The starting design was a 115-residue nanobody (VHH) modelled against a largely helical surface of a leucine rich repeat protein.

Target sequence: MIPTDLYRYSPEQRQALADDPTTSPALLRQLAGDSLTWIKVSVASNPSTPEDVLCDLAHTGDTLLRLMIAENPSTPSDLLDELSLTDDPDILFALLTHPHTSDSLARSLGKRLHHIEQARG

Starting nanobody: QVQLQESGGGLVQPGGSLRLSCAASGSGIRIFIWGWYRQPPGKQREWVATIENNGIIYYADSVKGRFAISRDNAKNTVYLQMNDLKPEDTAVYYCNALAPRPLSWGQGTQVTVSS

Predicted structure:
Amino acid sequence: MIPTDLYRYSPEQRQALADDPTTSPALLRQLAGDSLTWIKVSVASNPSTPEDVLCDLAHTGDTLLRLMIAENPSTPSDLLDELSLTDDPDILFALLTHPHTSDSLARSLGKRLHHIEQARG
Amino acid sequence: QVQLQESGGGLVQPGGSLRLSCAASGSGIRIFIWGWYRQPPGKQREWVATIENNGIIYYADSVKGRFAISRDNAKNTVYLQMNDLKPEDTAVYYCNALAPRPLSWGQGTQVTVSS
């Protein structure tokens, strides 16, 4: 029940753990609940973060976390499909260039980004 | 590639002030979260302050109340106003992005606080 005592670590130490691709999945799961946004950002960006943790972070609705997950090379294609339900051009552009984006999503994203650019100018 | 260039360091007496700047140059740069870090002599680089694009700011306990971080998005620049400087603030100061991803570290700027 009691997790690793992360509250005794400094923000720098917690970020170092969140950035380290060798940090255990259990510890990354704990760090995903950190009160500091930028530590959660580091977890969302970590290529070793478990898929369920990425899903949980995406479900918070935070746009920056969703952007980081869209740029994480380990994010699975079904989560990328979910993330594509937005008009945020930064997220859509990240998805367009992601190695796990499906062919059908990539075609849809190209058209949607072109339309967004036309509407803006 | 994106390059970071820190400036504004120098030698100052205890109680003095300095204003550091860090500019990002390169094509297609979008930095959502800036951070300032420092590396004291013989120690590892440590976090100092963070500013998010939405205005949320965090400080390390050791600098809270004395340092002020700010940003100018039009210039892709982050600033650190350092007041009431102490000898323990002596370090090479670095900036970096925390979001969307870390950039290559710049050379840093030396701050030396001595009587």

Numbering is sequential along each chain and follows no antibody scheme. The nanobody gathered I33, W47, T50, Y58 and L98 around the target's W38. In CDR1, F32 lay against target L64 and L67, while R30 formed a salt bridge with target D90. E52 in CDR2 rested on target T37, and P100 in CDR3 on target M68. All structures and binding outcomes here are computational estimates, and none was measured.

I33T was expected to be a weaker binder than the starting design. The isoleucine had touched both W38 and L64 of the target, and with threonine no reliable pose emerged. A smaller, more polar side chain probably filled the space between those hydrophobic residues poorly.

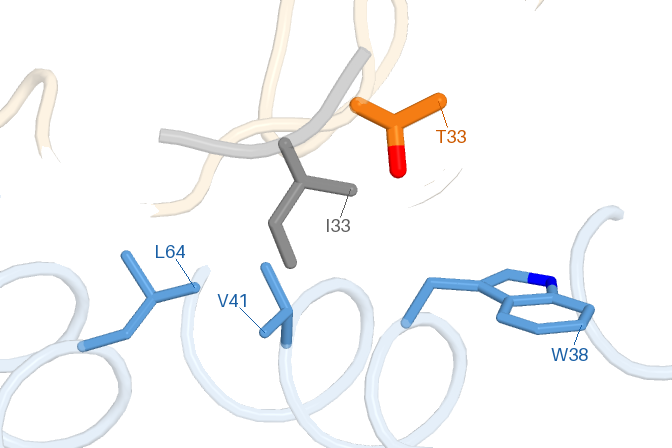
I33T beside target W38, V41 and L64, with the old side chain gray, the new one orange and target residues blue. Here and below, any dashes link polar atoms that lie close in one sampled model; only those that persist from model to model count as bonds in the text.

R30L also gave a weaker predicted binder. Leucine could not replace the arginine's salt bridge to target D90, which may be why the nanobody could no longer be placed with confidence.

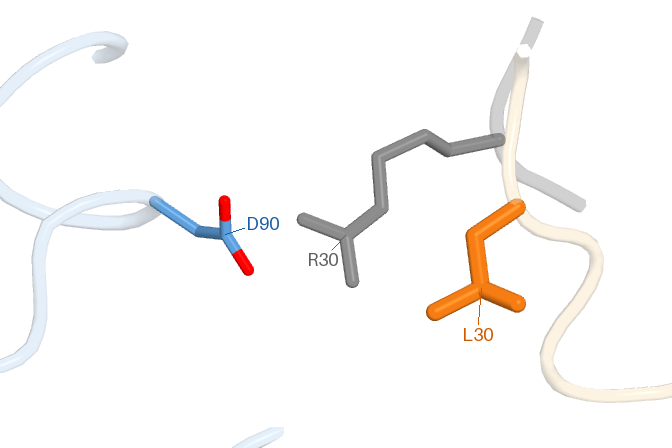
R30L next to target D90.

With E52T, the expectation was again a weaker binder. The glutamate had leaned on target T37, and the shorter, branched threonine may have lacked the reach, although the pose was too uncertain to tell.

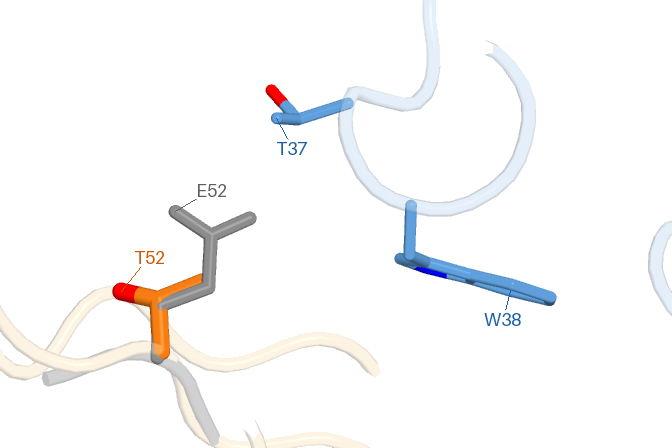
E52T laid onto the earlier design's pose, near target T37 and W38.

F32I was predicted to bind more weakly. The phenylalanine had covered target L64 and L67, and the variant found no convincing pose. Since isoleucine is also hydrophobic, the ring's size and flat shape seemed to matter.

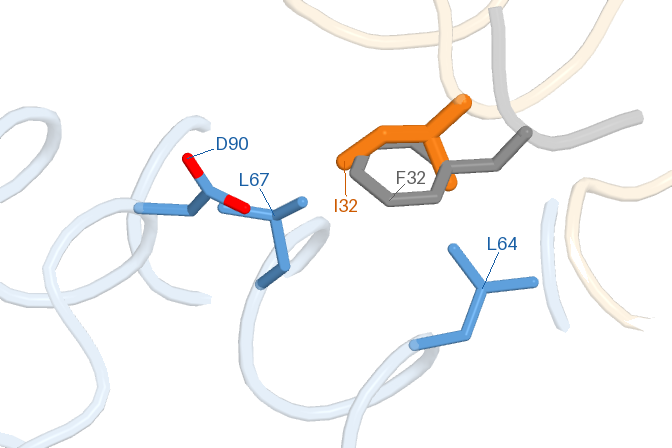
F32I with target L64, L67 and D90.

P100A was expected to be a far stronger binder and became the current lead. The proline's contact with target M68 disappeared, and alanine made no lasting contact of its own. Elsewhere, however, binder Y37 gained a hydrogen bond to target Q15, and binder R101 gained a salt bridge to target D19 and a hydrogen bond to S42. Removing proline's backbone constraint plausibly let CDR3 settle differently.

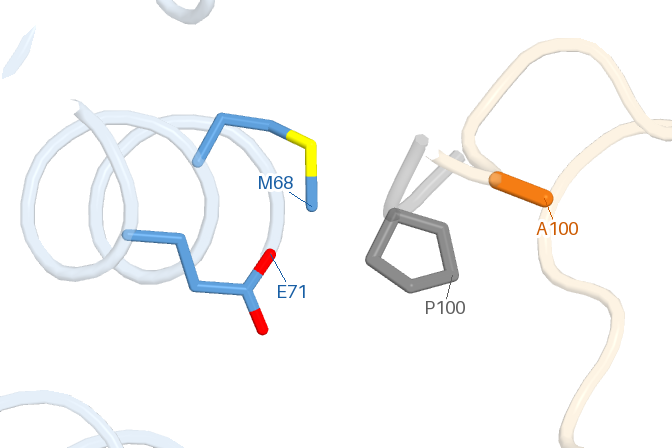
P100A with target M68 and E71.

Added to that lead, F32Y/I56K/Y58D made a stronger predicted binder, and all three mutations were carried forward. Y32 kept the ring against target L64 and L67 and added a hydrogen bond to D90. K56 grazed target S35 and T37, where isoleucine had made no steady contact, while D58 kept the tyrosine's contact with target L36 but gave up W38. Binder W47 also reached target L36, and binder A99 moved from target L64 to M68. The new hydroxyl at position 32 was an appealing explanation, but this variant did not separate the three effects.

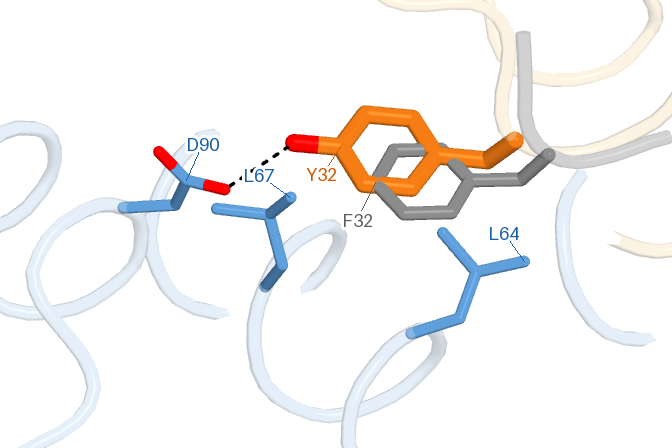
F32Y with target L64, L67 and D90.

A99L was expected to be a weaker binder than the current lead. Alanine had sat against target M68, whereas leucine found no stable partner. The bonds from binder Y37 and R101 to target Q15, D19 and S42 were lost, although binder R30 gained target D88 and binder K56 gained the backbone of target S35. The extra bulk may have displaced CDR3.

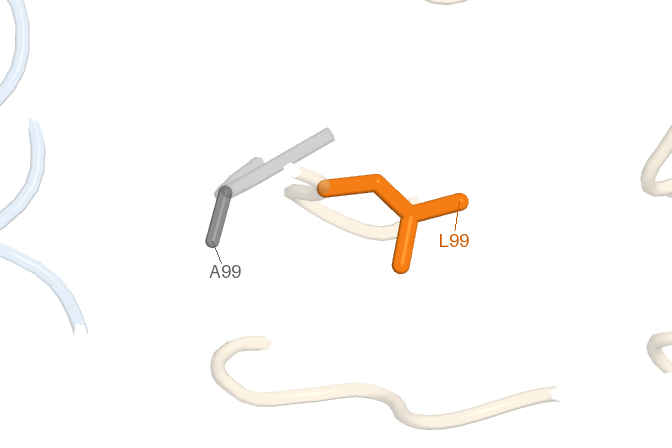
A99L with the old binder laid onto the new pose and no target residue close enough to draw.

I33L left predicted binding about the same and was not adopted. Leucine touched target W38 and L64 as isoleucine had, but the pose shifted. Binder Y32 settled against target D90, binder E52 approached the like-charged target D62, and binder Y37, L98 and A99 lost their respective contacts with target Q15, W38 and M68. Either hydrophobic isomer appeared acceptable here.

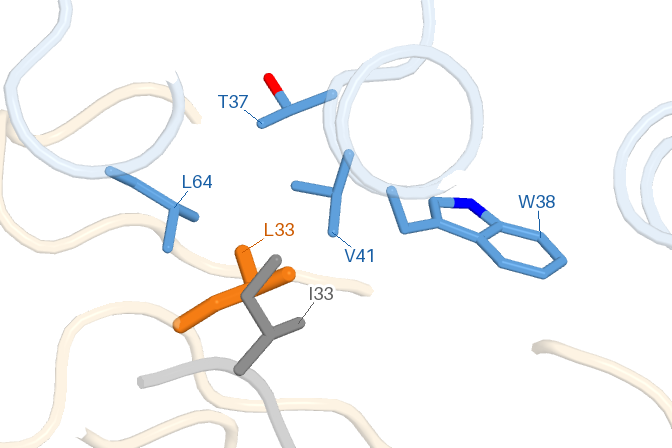
I33L among target T37, W38, V41 and L64.

L103R produced a stronger expected binder and took over as the current lead. Leucine had only brushed target Q15 and D19, while arginine formed a salt bridge with D19. A long, positive side chain apparently suited this acidic spot, enough to outweigh binder R101 losing its hydrogen bond to target S42.

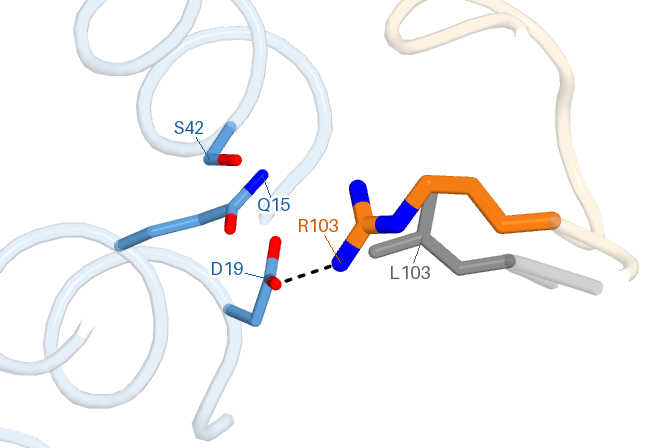
L103R facing target Q15, D19 and S42.

The pair I33L/A99L was predicted to be a weaker binder than the new lead. L33 retained target W38 and L64, but L99 lost target M68. The salt bridge from binder R103 to target D19 and the bond from binder Y37 to target Q15 also went. The earlier single mutations made A99L the likelier cause.

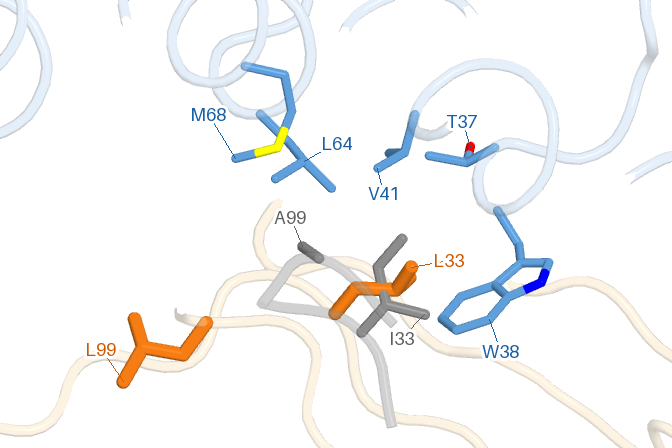
I33L/A99L with target T37, W38, V41, L64 and M68.

A99L alone, on the same lead, was expected to be a far weaker binder. This time the leucine did lie against target L64 and M68, and target Q15 exchanged its hydrogen bond with binder Y37 for one with binder R103. Those contacts did not explain so large a drop. Still, leucine had fared poorly whether or not it touched the target, suggesting that position 99 needed a small residue.

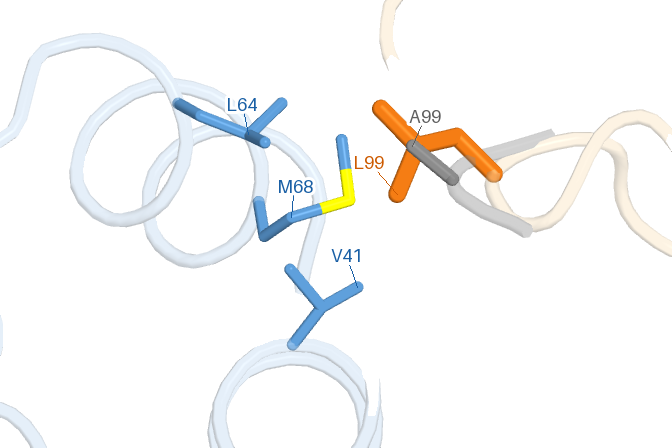
A99L with target V41, L64 and M68.

For R30H, the prediction was a weaker binder. The salt bridge to target D90 vanished and histidine made no consistent contact, while binder L98 and A99 came away from target W38 and M68. Histidine is shorter than arginine and mostly uncharged at neutral pH, so it was probably a poor partner for the aspartate.

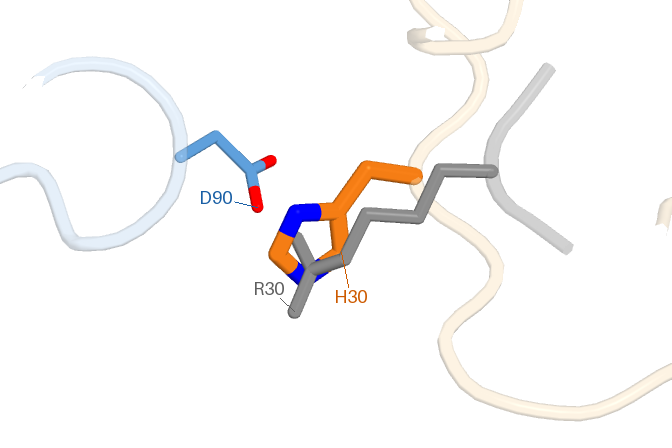
R30H near target D90.

R30G was likewise expected to bind more weakly. With no side chain to reach target D90, the pose shifted, and binder R103 also lost its salt bridge to target D19. Together with the leucine and histidine results, this suggested that a long, positive side chain at position 30 helped hold the nanobody in place.

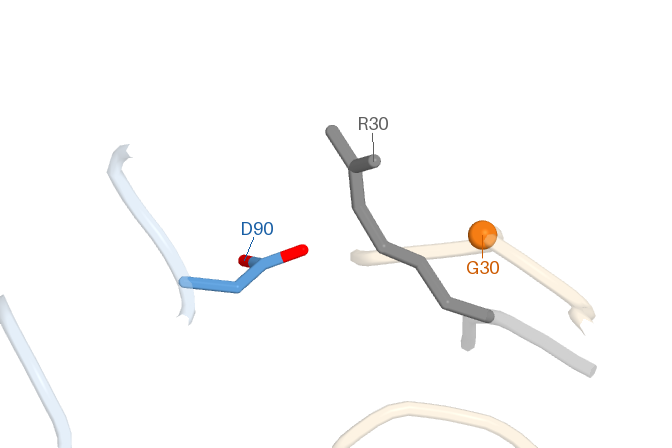
R30G near target D90.

P102Q was expected to be neither a stronger nor a weaker binder, so the current lead stood. Neither residue engaged the target steadily. The pose moved, with binder L98 trading target W38 for V41 and L64, binder R30 gaining target D88, and binder Y37 and A99 losing target Q15 and M68. Removing a CDR3 proline was evidently no general recipe for improvement.

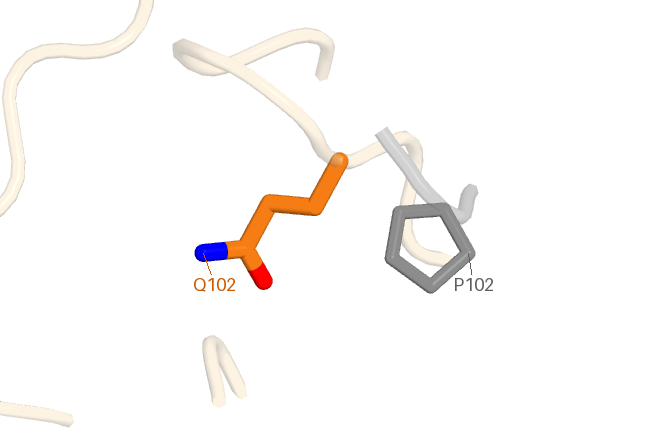
P102Q with the old binder laid onto the new pose and no target residue near enough to show.

I33L/L98P came out as a stronger predicted binder and became the current lead. L33 touched target T37 as well as W38 and L64, and P98 kept the old leucine's contact with W38. Binder Y37 gave up its hydrogen bond to target Q15 and joined the cluster around W38, while binder E52 and A99 gained target L64 and V41, respectively. Because I33L had been neutral on an earlier lead, proline may have helped by shaping CDR3, either alone or together with L33. L98P was never tried by itself.

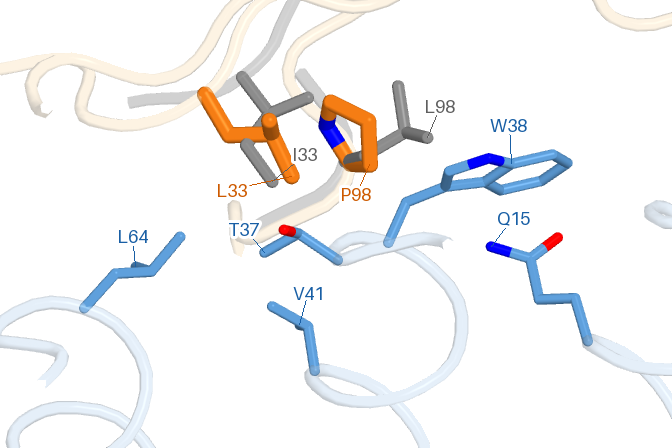
I33L/L98P with target Q15, T37, W38, V41 and L64.

L33I/R103E was expected to be a weaker binder. The restored isoleucine touched the same target residues as leucine. In the lead, R103 had held a salt bridge to target D19 and a hydrogen bond to S42, whereas glutamate merely skimmed target Q15. Placing a negative charge near D19 was the more plausible cause, though the reversion could have contributed.

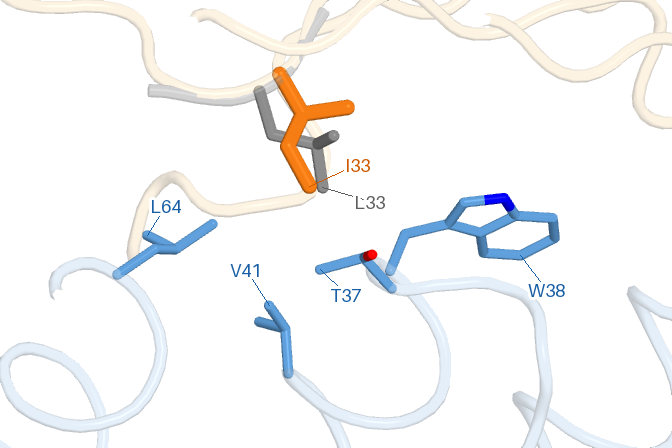
L33I among target T37, W38, V41 and L64.

R101G/R103Q gave a far weaker predicted binder. The arginines had supplied a hydrogen bond to target S45 from position 101 and the bonds to target D19 and S42 from position 103. Without them, no trustworthy pose was found. Lost charge and the added flexibility of glycine could both have played a part.

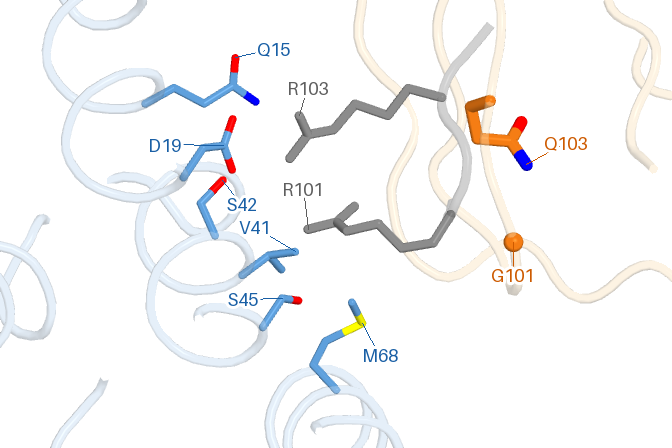
R101G/R103Q laid onto the earlier design's pose, with target Q15, D19, V41, S42, S45 and M68.

Y32F/R101K/R103S was also expected to be a much weaker binder. F32 stayed on target L64 and L67 but could only touch D90, without the hydrogen bond. K101 scarcely reached target S45, and S103 had no lasting partner. Polar contacts were lost at all three positions, so the drop could not be assigned to any one.

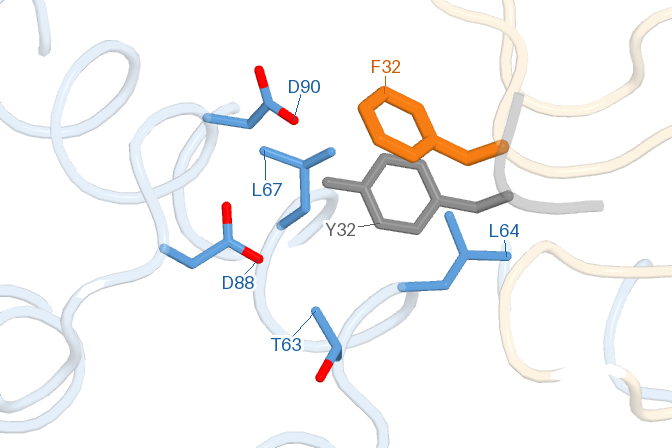
Y32F with target T63, L64, L67, D88 and D90.

E52L was predicted to be a weaker binder than the current lead. Leucine preserved the packing against target T37 and L64 and removed a negative charge close to target D62, but it sacrificed the glutamate's hydrogen bond to T37. Binder L33 and A99 also lost target T37 and V41, respectively. The hydrogen bond and nearby packing seemed to be worth more than relief from the repulsion.

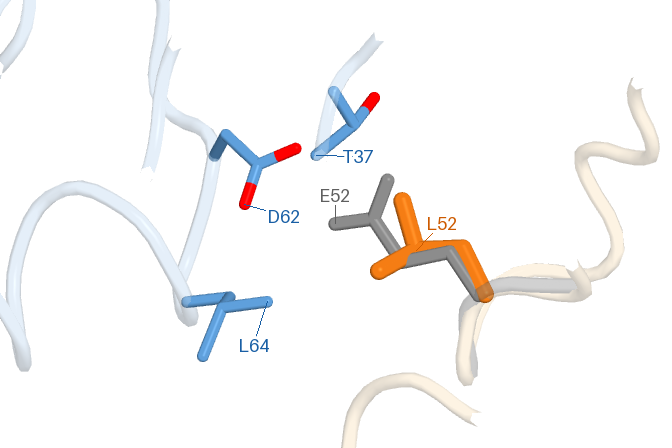
E52L with target T37, D62 and L64.

The best design overall therefore carried F32Y/I33L/I56K/Y58D/L98P/P100A/L103R. It had a confidently modelled interface and was expected to be a far stronger binder than the starting nanobody.

Final sequence: QVQLQESGGGLVQPGGSLRLSCAASGSGIRIYLWGWYRQPPGKQREWVATIENNGKIDYADSVKGRFAISRDNAKNTVYLQMNDLKPEDTAVYYCNAPAARPRSWGQGTQVTVSS

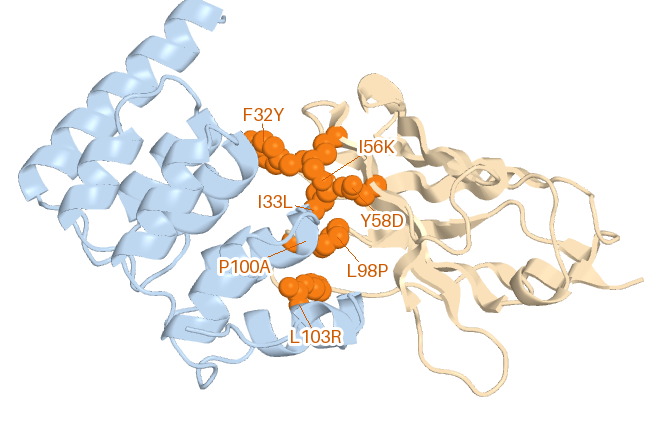
The whole final complex, with the target pale blue, the binder pale orange and side chains that differ from the start as orange spheres.

Against this target, the predictions favored a hydrophobic center flanked by positive charges. In the center, binder L33, Y37, W47, T50 and P98 surrounded target W38, with leucine or isoleucine suitable at position 33. Binder position 32 called for an aromatic ring over target L64 and L67, and tyrosine there could also bond to D90. On one flank, binder R30 paired with target D88 and D90. On the other, binder R103 engaged target D19 and S42, while binder R101 reached target S45. The predictions also favored alanine at binder positions 99 and 100, and a glutamate at 52 that could hydrogen-bond to target T37.

The binder changes they argued against were threonine at 33, loss of the ring at 32, leucine's bulk at 99, proline at 100, threonine or leucine at 52, and replacement of the flanking arginines with shorter, neutral or acidic residues.